User: The target is a ribosomal subunit interface protein from Edaphobacter: MQIQINPGKNVTLHSKLSNFVETELNRTLHRFDTQLTRVEVHLSGETRTKHARGKRCTLEARPRGLQPLVVTGTASNTQQCVTGAAEKMKRQLEATFGRLADRRFNAPEPAYSEAL

The starting design is a 75-residue minibinder: SPEEDLEHMFRQLKRVMRDQVEDLGKLLGVSRKKRRRAEREAEDFIRSLLRNNPDGSPQFYVDAIESKVAALLDQ

The two are predicted to dock like this:
């Protein structure tokens, strides 16, 4: 998968931050590497609150032949918001591909897993 | 179909909104009652946002939703 990092106006994209983002996304999303064409990362240095202390990370993932998936992570620092967003994207991708696999194979759900 | 695409985008944006309310609510120490009210009001905002901006990018929608959520939690 290709990772594109877009820093916002109040974010400086140092090599340390760029390496952290790429490492974290590759670690968290590695099993989807062949199913994703691109992951766009949007980093904001401040939320749009009067208190102005939150950092935001928005991830847009582009699965092959599917609509993009979008998640956000908001936290007190950039690394935490990236990690939070990555875990949310992982959950969305697991849910998306789990549903598609079930449809294609018509596999019965195990009795202890009745979320459907 | 365009209707299915719109419904999928609406569901994604509702999930994004709920995540933003939770994350920002924790940062601000906002009560569960206020967070639930913000979610209801932000959902109506999302409906209007999509209606008025049918060709918006995902990033445009997310930015607008974050601003609305922040305002609702910060009052």
């Amino acid at each position: 998968m290709q990772i594109q990092i877009n820093p916002g106006k109040n974010v400086t994209l140092h090599s340390k931050l760029s390496n952290f983002v790429e490492t974290e996304l590759n670690r968290t999303l590695h099993r989807f590497d062949t199913q994703l064409t691109r992951v766009e990362v949007h980093l904001s240095g401040e939320t749009r609150t009067k208190h102005a202390r939150g950092k935001r990370c928005t991830l847009e993932a582009r699965p092959r032949g599917l609509q993009p998936l979008v998640v956000t992570g908001t936290a007190s620092n950039t690394q935490q918001c990236v990690t939070g967003a990555a875990e949310k994207m992982k959950r969305q991708l697991e849910a998306t591909f789990g549903r598609l696999a079930d449809r294609r194979f018509n596999a019965p759900e195990p009795a202890y897993s009745e979320a459907l | 179909s365009p209707e299915e695409d719109l419904e999928h985008m609406f569901r994604q944006l509702k999930r994004v909104m709920r995540d933003q309310v939770e994350d920002l609510g924790k940062l601000l120490g906002v009560s569960r009652k206020k967070r639930r009210r913000a979610e209801r009001e932000a959902e109506d905002f999302i409906r209007s946002l999509l209606r008025n901006n049918p060709d918006g990018s995902p990033q445009f929608y997310v930015d607008a939703i974050e601003s609305k959520v922040a305002a609702l939690l910060d009052q």

Where does it sit?

Model: All structures and binding outcomes here are computed predictions, not assay results. Binder helices 1 and 3 lie across the target's strands. Helix 1 follows target Gln67 to Ala75 and reaches Lys88 and Gln92 on a target helix, while helix 3 meets target His42, Arg56, Thr58 and Glu60. Each mutant is made from, and compared with, the best design so far, called the reference.

User: What do Gln20Thr and Glu66Asn do?

Model: This mutant is expected to be a stronger binder and becomes the reference. Position 20 in helix 1 only grazes the target before and after. In helix 3, Asn66 still rests against target Arg56 but gives up the salt bridge. These contacts don't explain the gain.

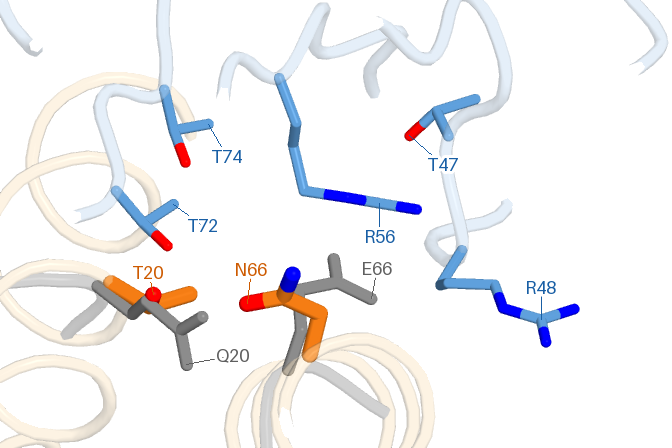
Glu66Asn and Gln20Thr near target Arg56, Thr72 and Thr74, with old side chains gray, new ones orange and target residues blue. Each close-up shows one of several predicted models, with close polar atoms joined by dashes; some don't hold up in repeat predictions, and the text doesn't count them.

User: And Gln12His with Leu24Ile?

Model: A far weaker binder is expected, with no reliable placement on the target. In helix 1, Gln12 lies against target Leu69 and hydrogen-bonds to the target's Val70 backbone, while Leu24 has no steady contact. Losing that bond is a plausible cause.

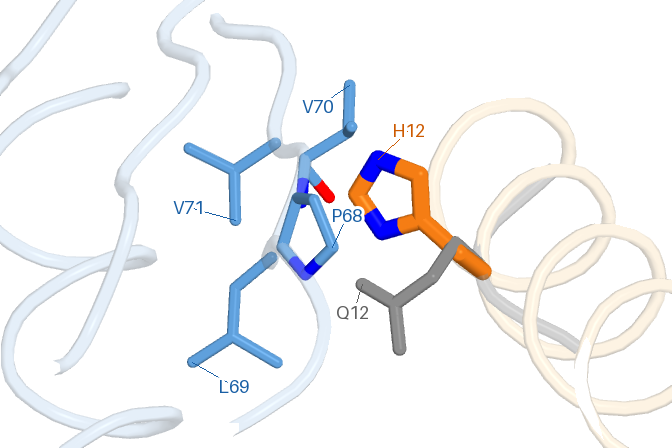
Gln12His overlaid on the reference pose, beside target Leu69 and Val70.

User: How about Glu4Met, Gln59Ser and Ser67Pro?

Model: The mutant is expected to bind far more weakly, and its pose is uncertain. Binder Glu4 and Ser67 hardly reach the target, but Gln59 hydrogen-bonds to target His42. Serine may fall short of it, and proline may disrupt helix 3.

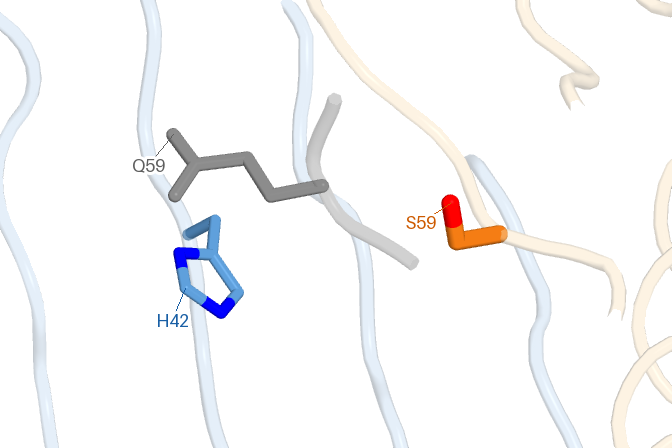
Gln59Ser overlaid on the reference pose, beside target His42.

User: What about His8Gln and Pro58Trp?

Model: This is expected to be a far weaker binder. Binder His8 hydrogen-bonds to target Gln67 and the Pro68 backbone, whereas Gln8 merely brushes Gln67. Position 58 trades target Glu60 for Val70, the pose shifts, and binder Val16 leaves target Val71. Lost bonds or added bulk could be responsible.

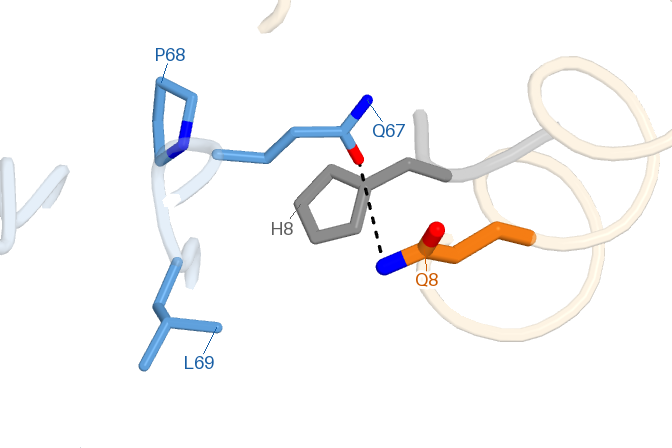
His8Gln beside target Gln67, Pro68 and Leu69.

User: Glu4Asn with Ala70Tyr?

Model: Predicted binding is far weaker, with no dependable pose. Binder Glu4 and Ala70 only skim target Gln67 and Thr49, respectively, so little contact is at stake. Tyrosine may be too large for this spot on helix 3.

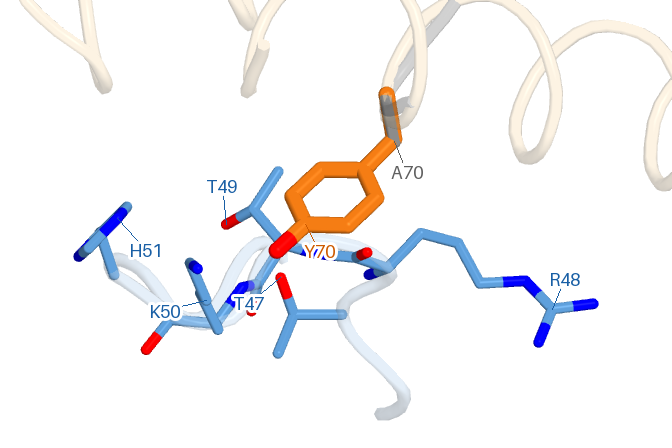
Ala70Tyr overlaid on the reference pose, near target Thr47 through His51.

User: What happens with Arg15Phe and Asp23Tyr?

Model: The expectation is a far weaker binder that cannot be placed with confidence. In helix 1, Arg15 hydrogen-bonds to the target's Val70 backbone, while Asp23 bonds to the target's Thr74 backbone and pairs with its Lys88. The aromatic replacements remove both charges and probably cannot reproduce those bonds.

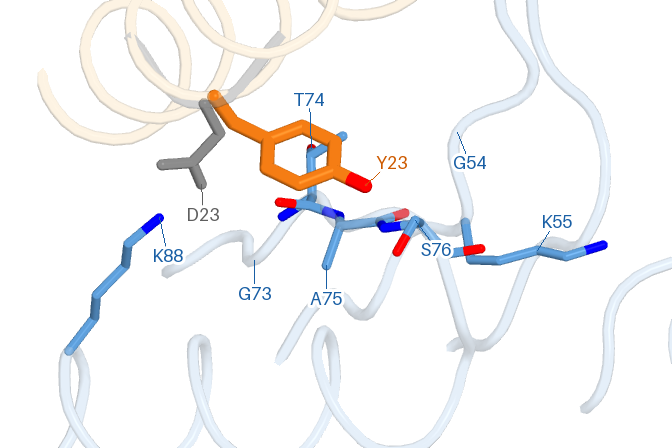
Asp23Tyr overlaid on the reference pose, near target Thr74 and Lys88.

User: And Leu27Met with Leu28Ala?

Model: Together they are expected to give a stronger binder, and both carry forward. In helix 1, Met27 keeps leucine's contacts with target Ala75 and Ser76, while position 28 moves from target Ala52 to His51. Binder Leu24 gains target Thr49 and binder Asn66 hydrogen-bonds to target Thr47, although Gln59 loses its bond to target His42. The pair may let the binder settle closer to the target segment around Thr49.

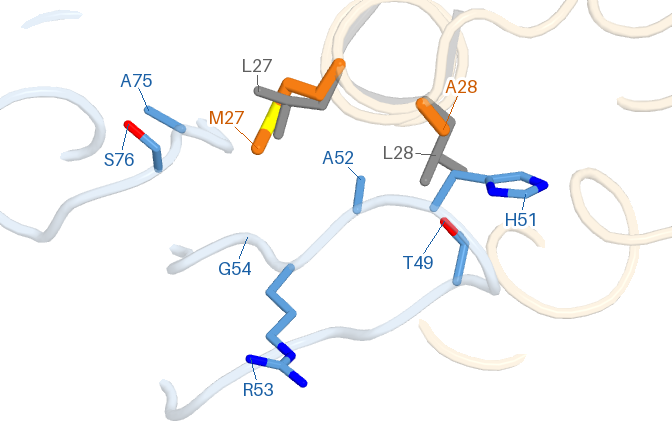
Leu27Met and Leu28Ala near target His51, Ala52, Ala75 and Ser76.

User: How do Arg35Val and Gln59Leu fare?

Model: A weaker binder is expected, so the reference stands. Position 35 in helix 2 has no steady target contact either way, and Leu59 meets target His42 as glutamine does. Elsewhere, binder Val16 loses target Thr72, Ala28 loses target His51, and Leu24 swaps target Thr49 for Thr47. The contacts don't show which mutation is responsible.

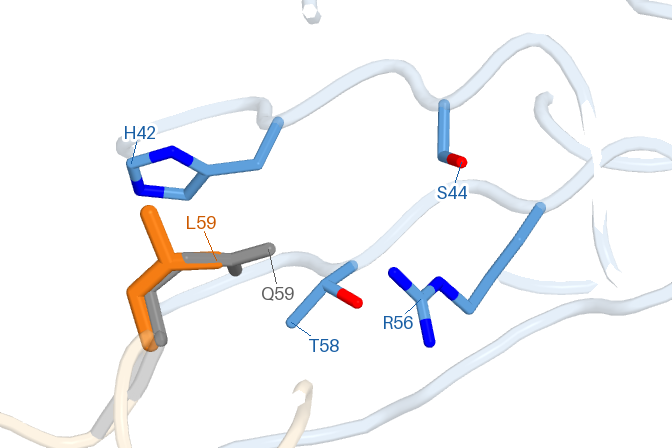
Gln59Leu near target His42, Ser44 and Thr58.

User: What of Asp5Tyr and Asp23Glu?

Model: Expected binding is about the same, and neither is kept. Glu23 preserves aspartate's bonds to target Thr74 and Lys88. Tyr5 replaces a hydrogen bond to target Gln67 with packing against Gln67 and Pro68. Binder Asp19 gains a salt bridge to target Lys88, but binder His8 and Asn66 each lose a hydrogen bond, so the changes may cancel.

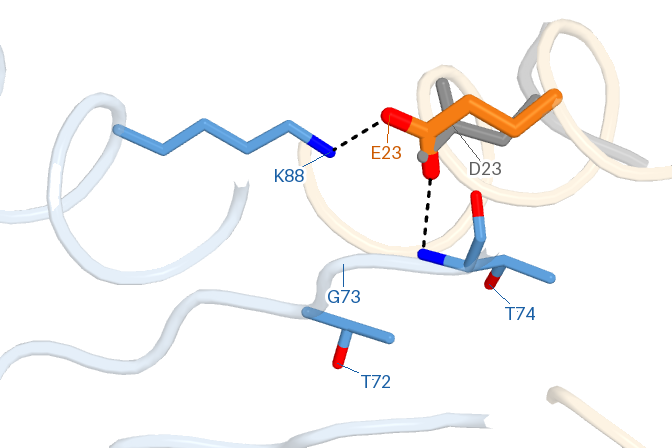
Asp23Glu beside target Thr74 and Lys88.

User: Pro58Ala, Gln59Leu and Ala70Val together?

Model: This mutant is expected to be a stronger binder and is the new reference. Along helix 3, Ala58 eases away from target Glu60, Leu59 stays against target His42, and Val70 rests on target Thr49, which alanine only skims. Binder Leu24 gains packing against target Thr47 as Asn66 loses it. Valine may fill a small gap, but no mutation is isolated, and Leu59 also appears in a mutant predicted to be weaker.

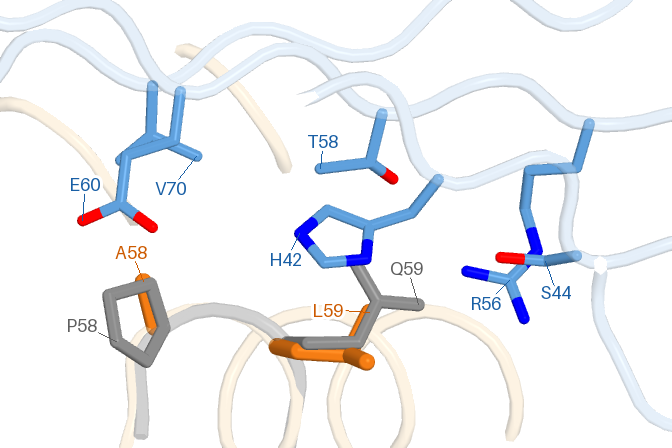
Gln59Leu and Pro58Ala near target His42, Glu60 and Val70.

User: What do Arg15Tyr and Asp63Leu do?

Model: They are expected to make a far weaker binder. Tyr15 loses arginine's hydrogen bonds to target Gln92 and the target's Val70 backbone. Leu63 touches target His42 instead of forming a salt bridge with target Arg56. Binder Asp23 also loses its backbone bond to target Thr74. New contacts from binder Asp19 and Thr20 apparently cannot compensate.

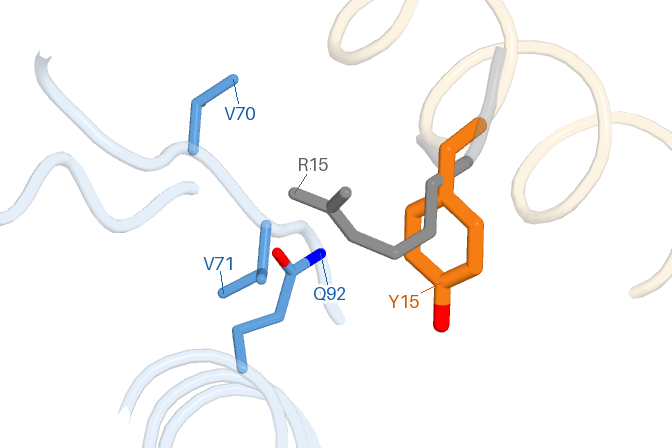
Arg15Tyr beside target Val70, Val71 and Gln92.

User: And Val62Gln with Val70Tyr?

Model: Far weaker binding is predicted, without a trustworthy pose. These helix 3 valines sit against target Thr58 and Thr49, where larger side chains may not fit. Both mutants with tyrosine at binder position 70 fare badly, though neither tests it alone.

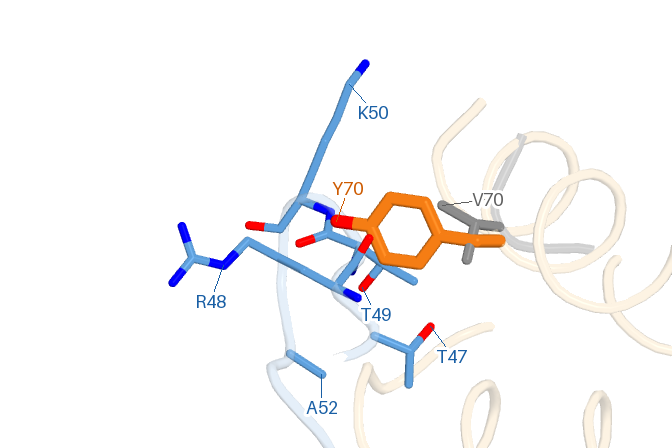
Val70Tyr overlaid on the reference pose, near target Thr47, Arg48 and Thr49.

User: How about Val16Leu, Asp23Leu and Val62Thr?

Model: The mutant is expected to be a far weaker binder, and its placement is unresolved. Binder Val16 lies along target Val70 to Thr72, and Val62 meets target Thr58. Leu23 cannot make aspartate's hydrogen bond or salt bridge, a likely cost, although extra bulk at 16 or polarity at 62 could contribute.

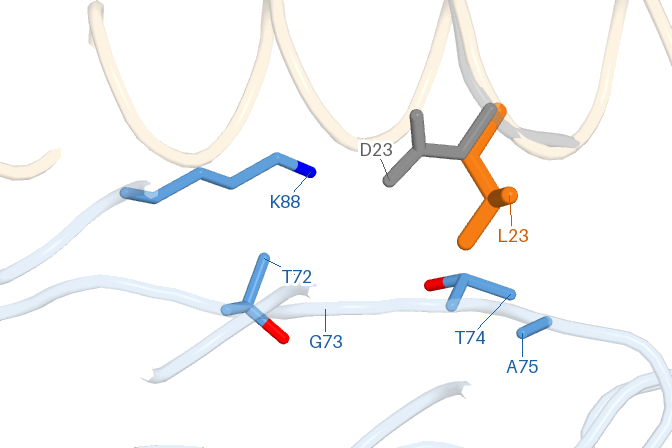
Asp23Leu overlaid on the reference pose, near target Thr74 and Lys88.

User: Asp23Glu with Leu59Phe?

Model: Predicted binding is essentially unchanged, so the reference stays. Glu23 again holds target Thr74 and Lys88, suggesting that either acid serves. Phe59 spreads beyond target His42 to Glu40, Thr58 and Glu60, but the wider contact brings no evident net gain.

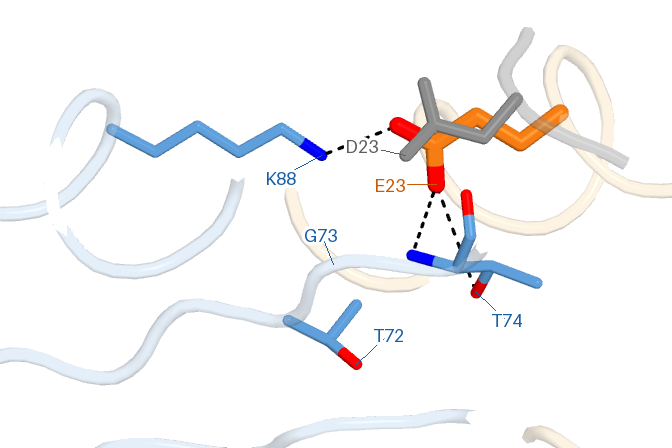
Asp23Glu near target Thr72, Thr74 and Lys88.

User: What about Val16Ala and Ala28Val?

Model: This pair is expected to give a weaker binder. Ala16 gives up valine's packing along target Val70 to Thr72. Val28 adds target Thr49 to its His51 contact, but binder Leu24 loses Thr49 and Asn66 loses its bond to target Thr47. A gap at 16 or crowding at 28 could explain it.

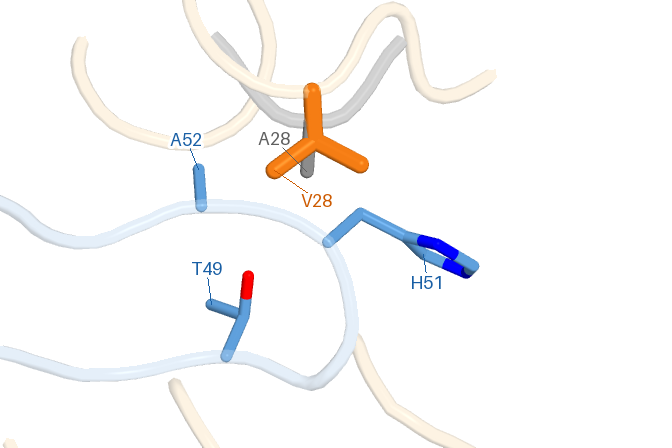
Ala28Val beside target Thr49, His51 and Ala52.

User: And Glu4Asp, Asp5Gln and Met27Phe?

Model: A weaker binder is the prediction. Position 4 remains peripheral, while Gln5 touches target Gln67 without aspartate's hydrogen bond, and binder His8 loses its bond there too. Phe27 keeps target Ala75 but exchanges Ser76 for Ala52 and Thr74, and binder Ala28 leaves target His51. Either end of helix 1 could be at fault.

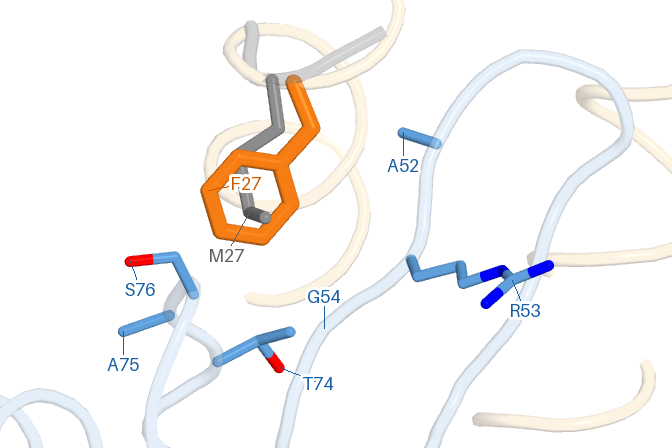
Met27Phe near target Ala52, Thr74, Ala75 and Ser76.

User: What happens with Asp5Asn and Asp23Ser?

Model: This is expected to be a far weaker binder, with no convincing pose. In the reference, Asp5 bonds to target Gln67, and Asp23 links target Thr74 and Lys88. Short, neutral serine probably cannot do both. Every mutant lacking an acid at 23 fares badly, though each carries other mutations.

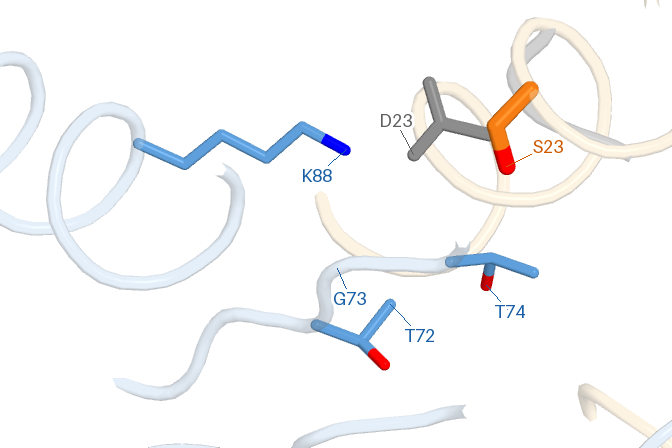
Asp23Ser overlaid on the reference pose, near target Thr74 and Lys88.

User: Which design comes out best?

Model: The one carrying Gln20Thr, Leu27Met, Leu28Ala, Pro58Ala, Gln59Leu, Glu66Asn and Ala70Val. It is expected to be a far stronger binder than the starting design, and its interface is predicted with confidence.

Its sequence is: SPEEDLEHMFRQLKRVMRDTVEDLGKMAGVSRKKRRRAEREAEDFIRSLLRNNPDGSALFYVDAINSKVVALLDQ

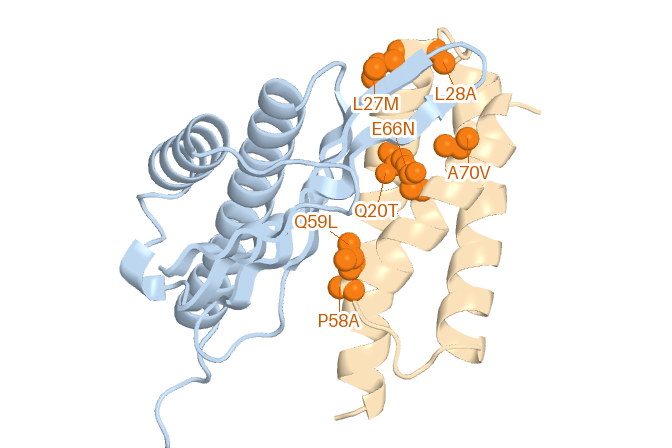
The final complex, with the target pale blue, the binder pale orange and side chains that differ from the start as orange spheres.

User: So what does this target want from a binder?

Model: The predictions favor a helix 1 that hydrogen-bonds along the target's exposed backbone: His8 to target Pro68, Gln12 and Arg15 to target Val70, and aspartate or glutamate at 23 to target Thr74, with a salt bridge to target Lys88. Binder Asp5 and Asp63 add polar links to target Gln67 and Arg56.

Around these, they favor moderately sized nonpolar side chains on the binder: valine at 16, 62 and 70, leucine at 24, and methionine at 27 beside a small alanine at 28. Binder position 59 accommodates leucine or phenylalanine, and Asn66 can bond to target Thr47.

They disfavor removing the acid at binder position 23, aromatic rings at 15 or 70, and proline in the middle of helix 3. Because the mutations all come in groups, these preferences for single positions remain inferences.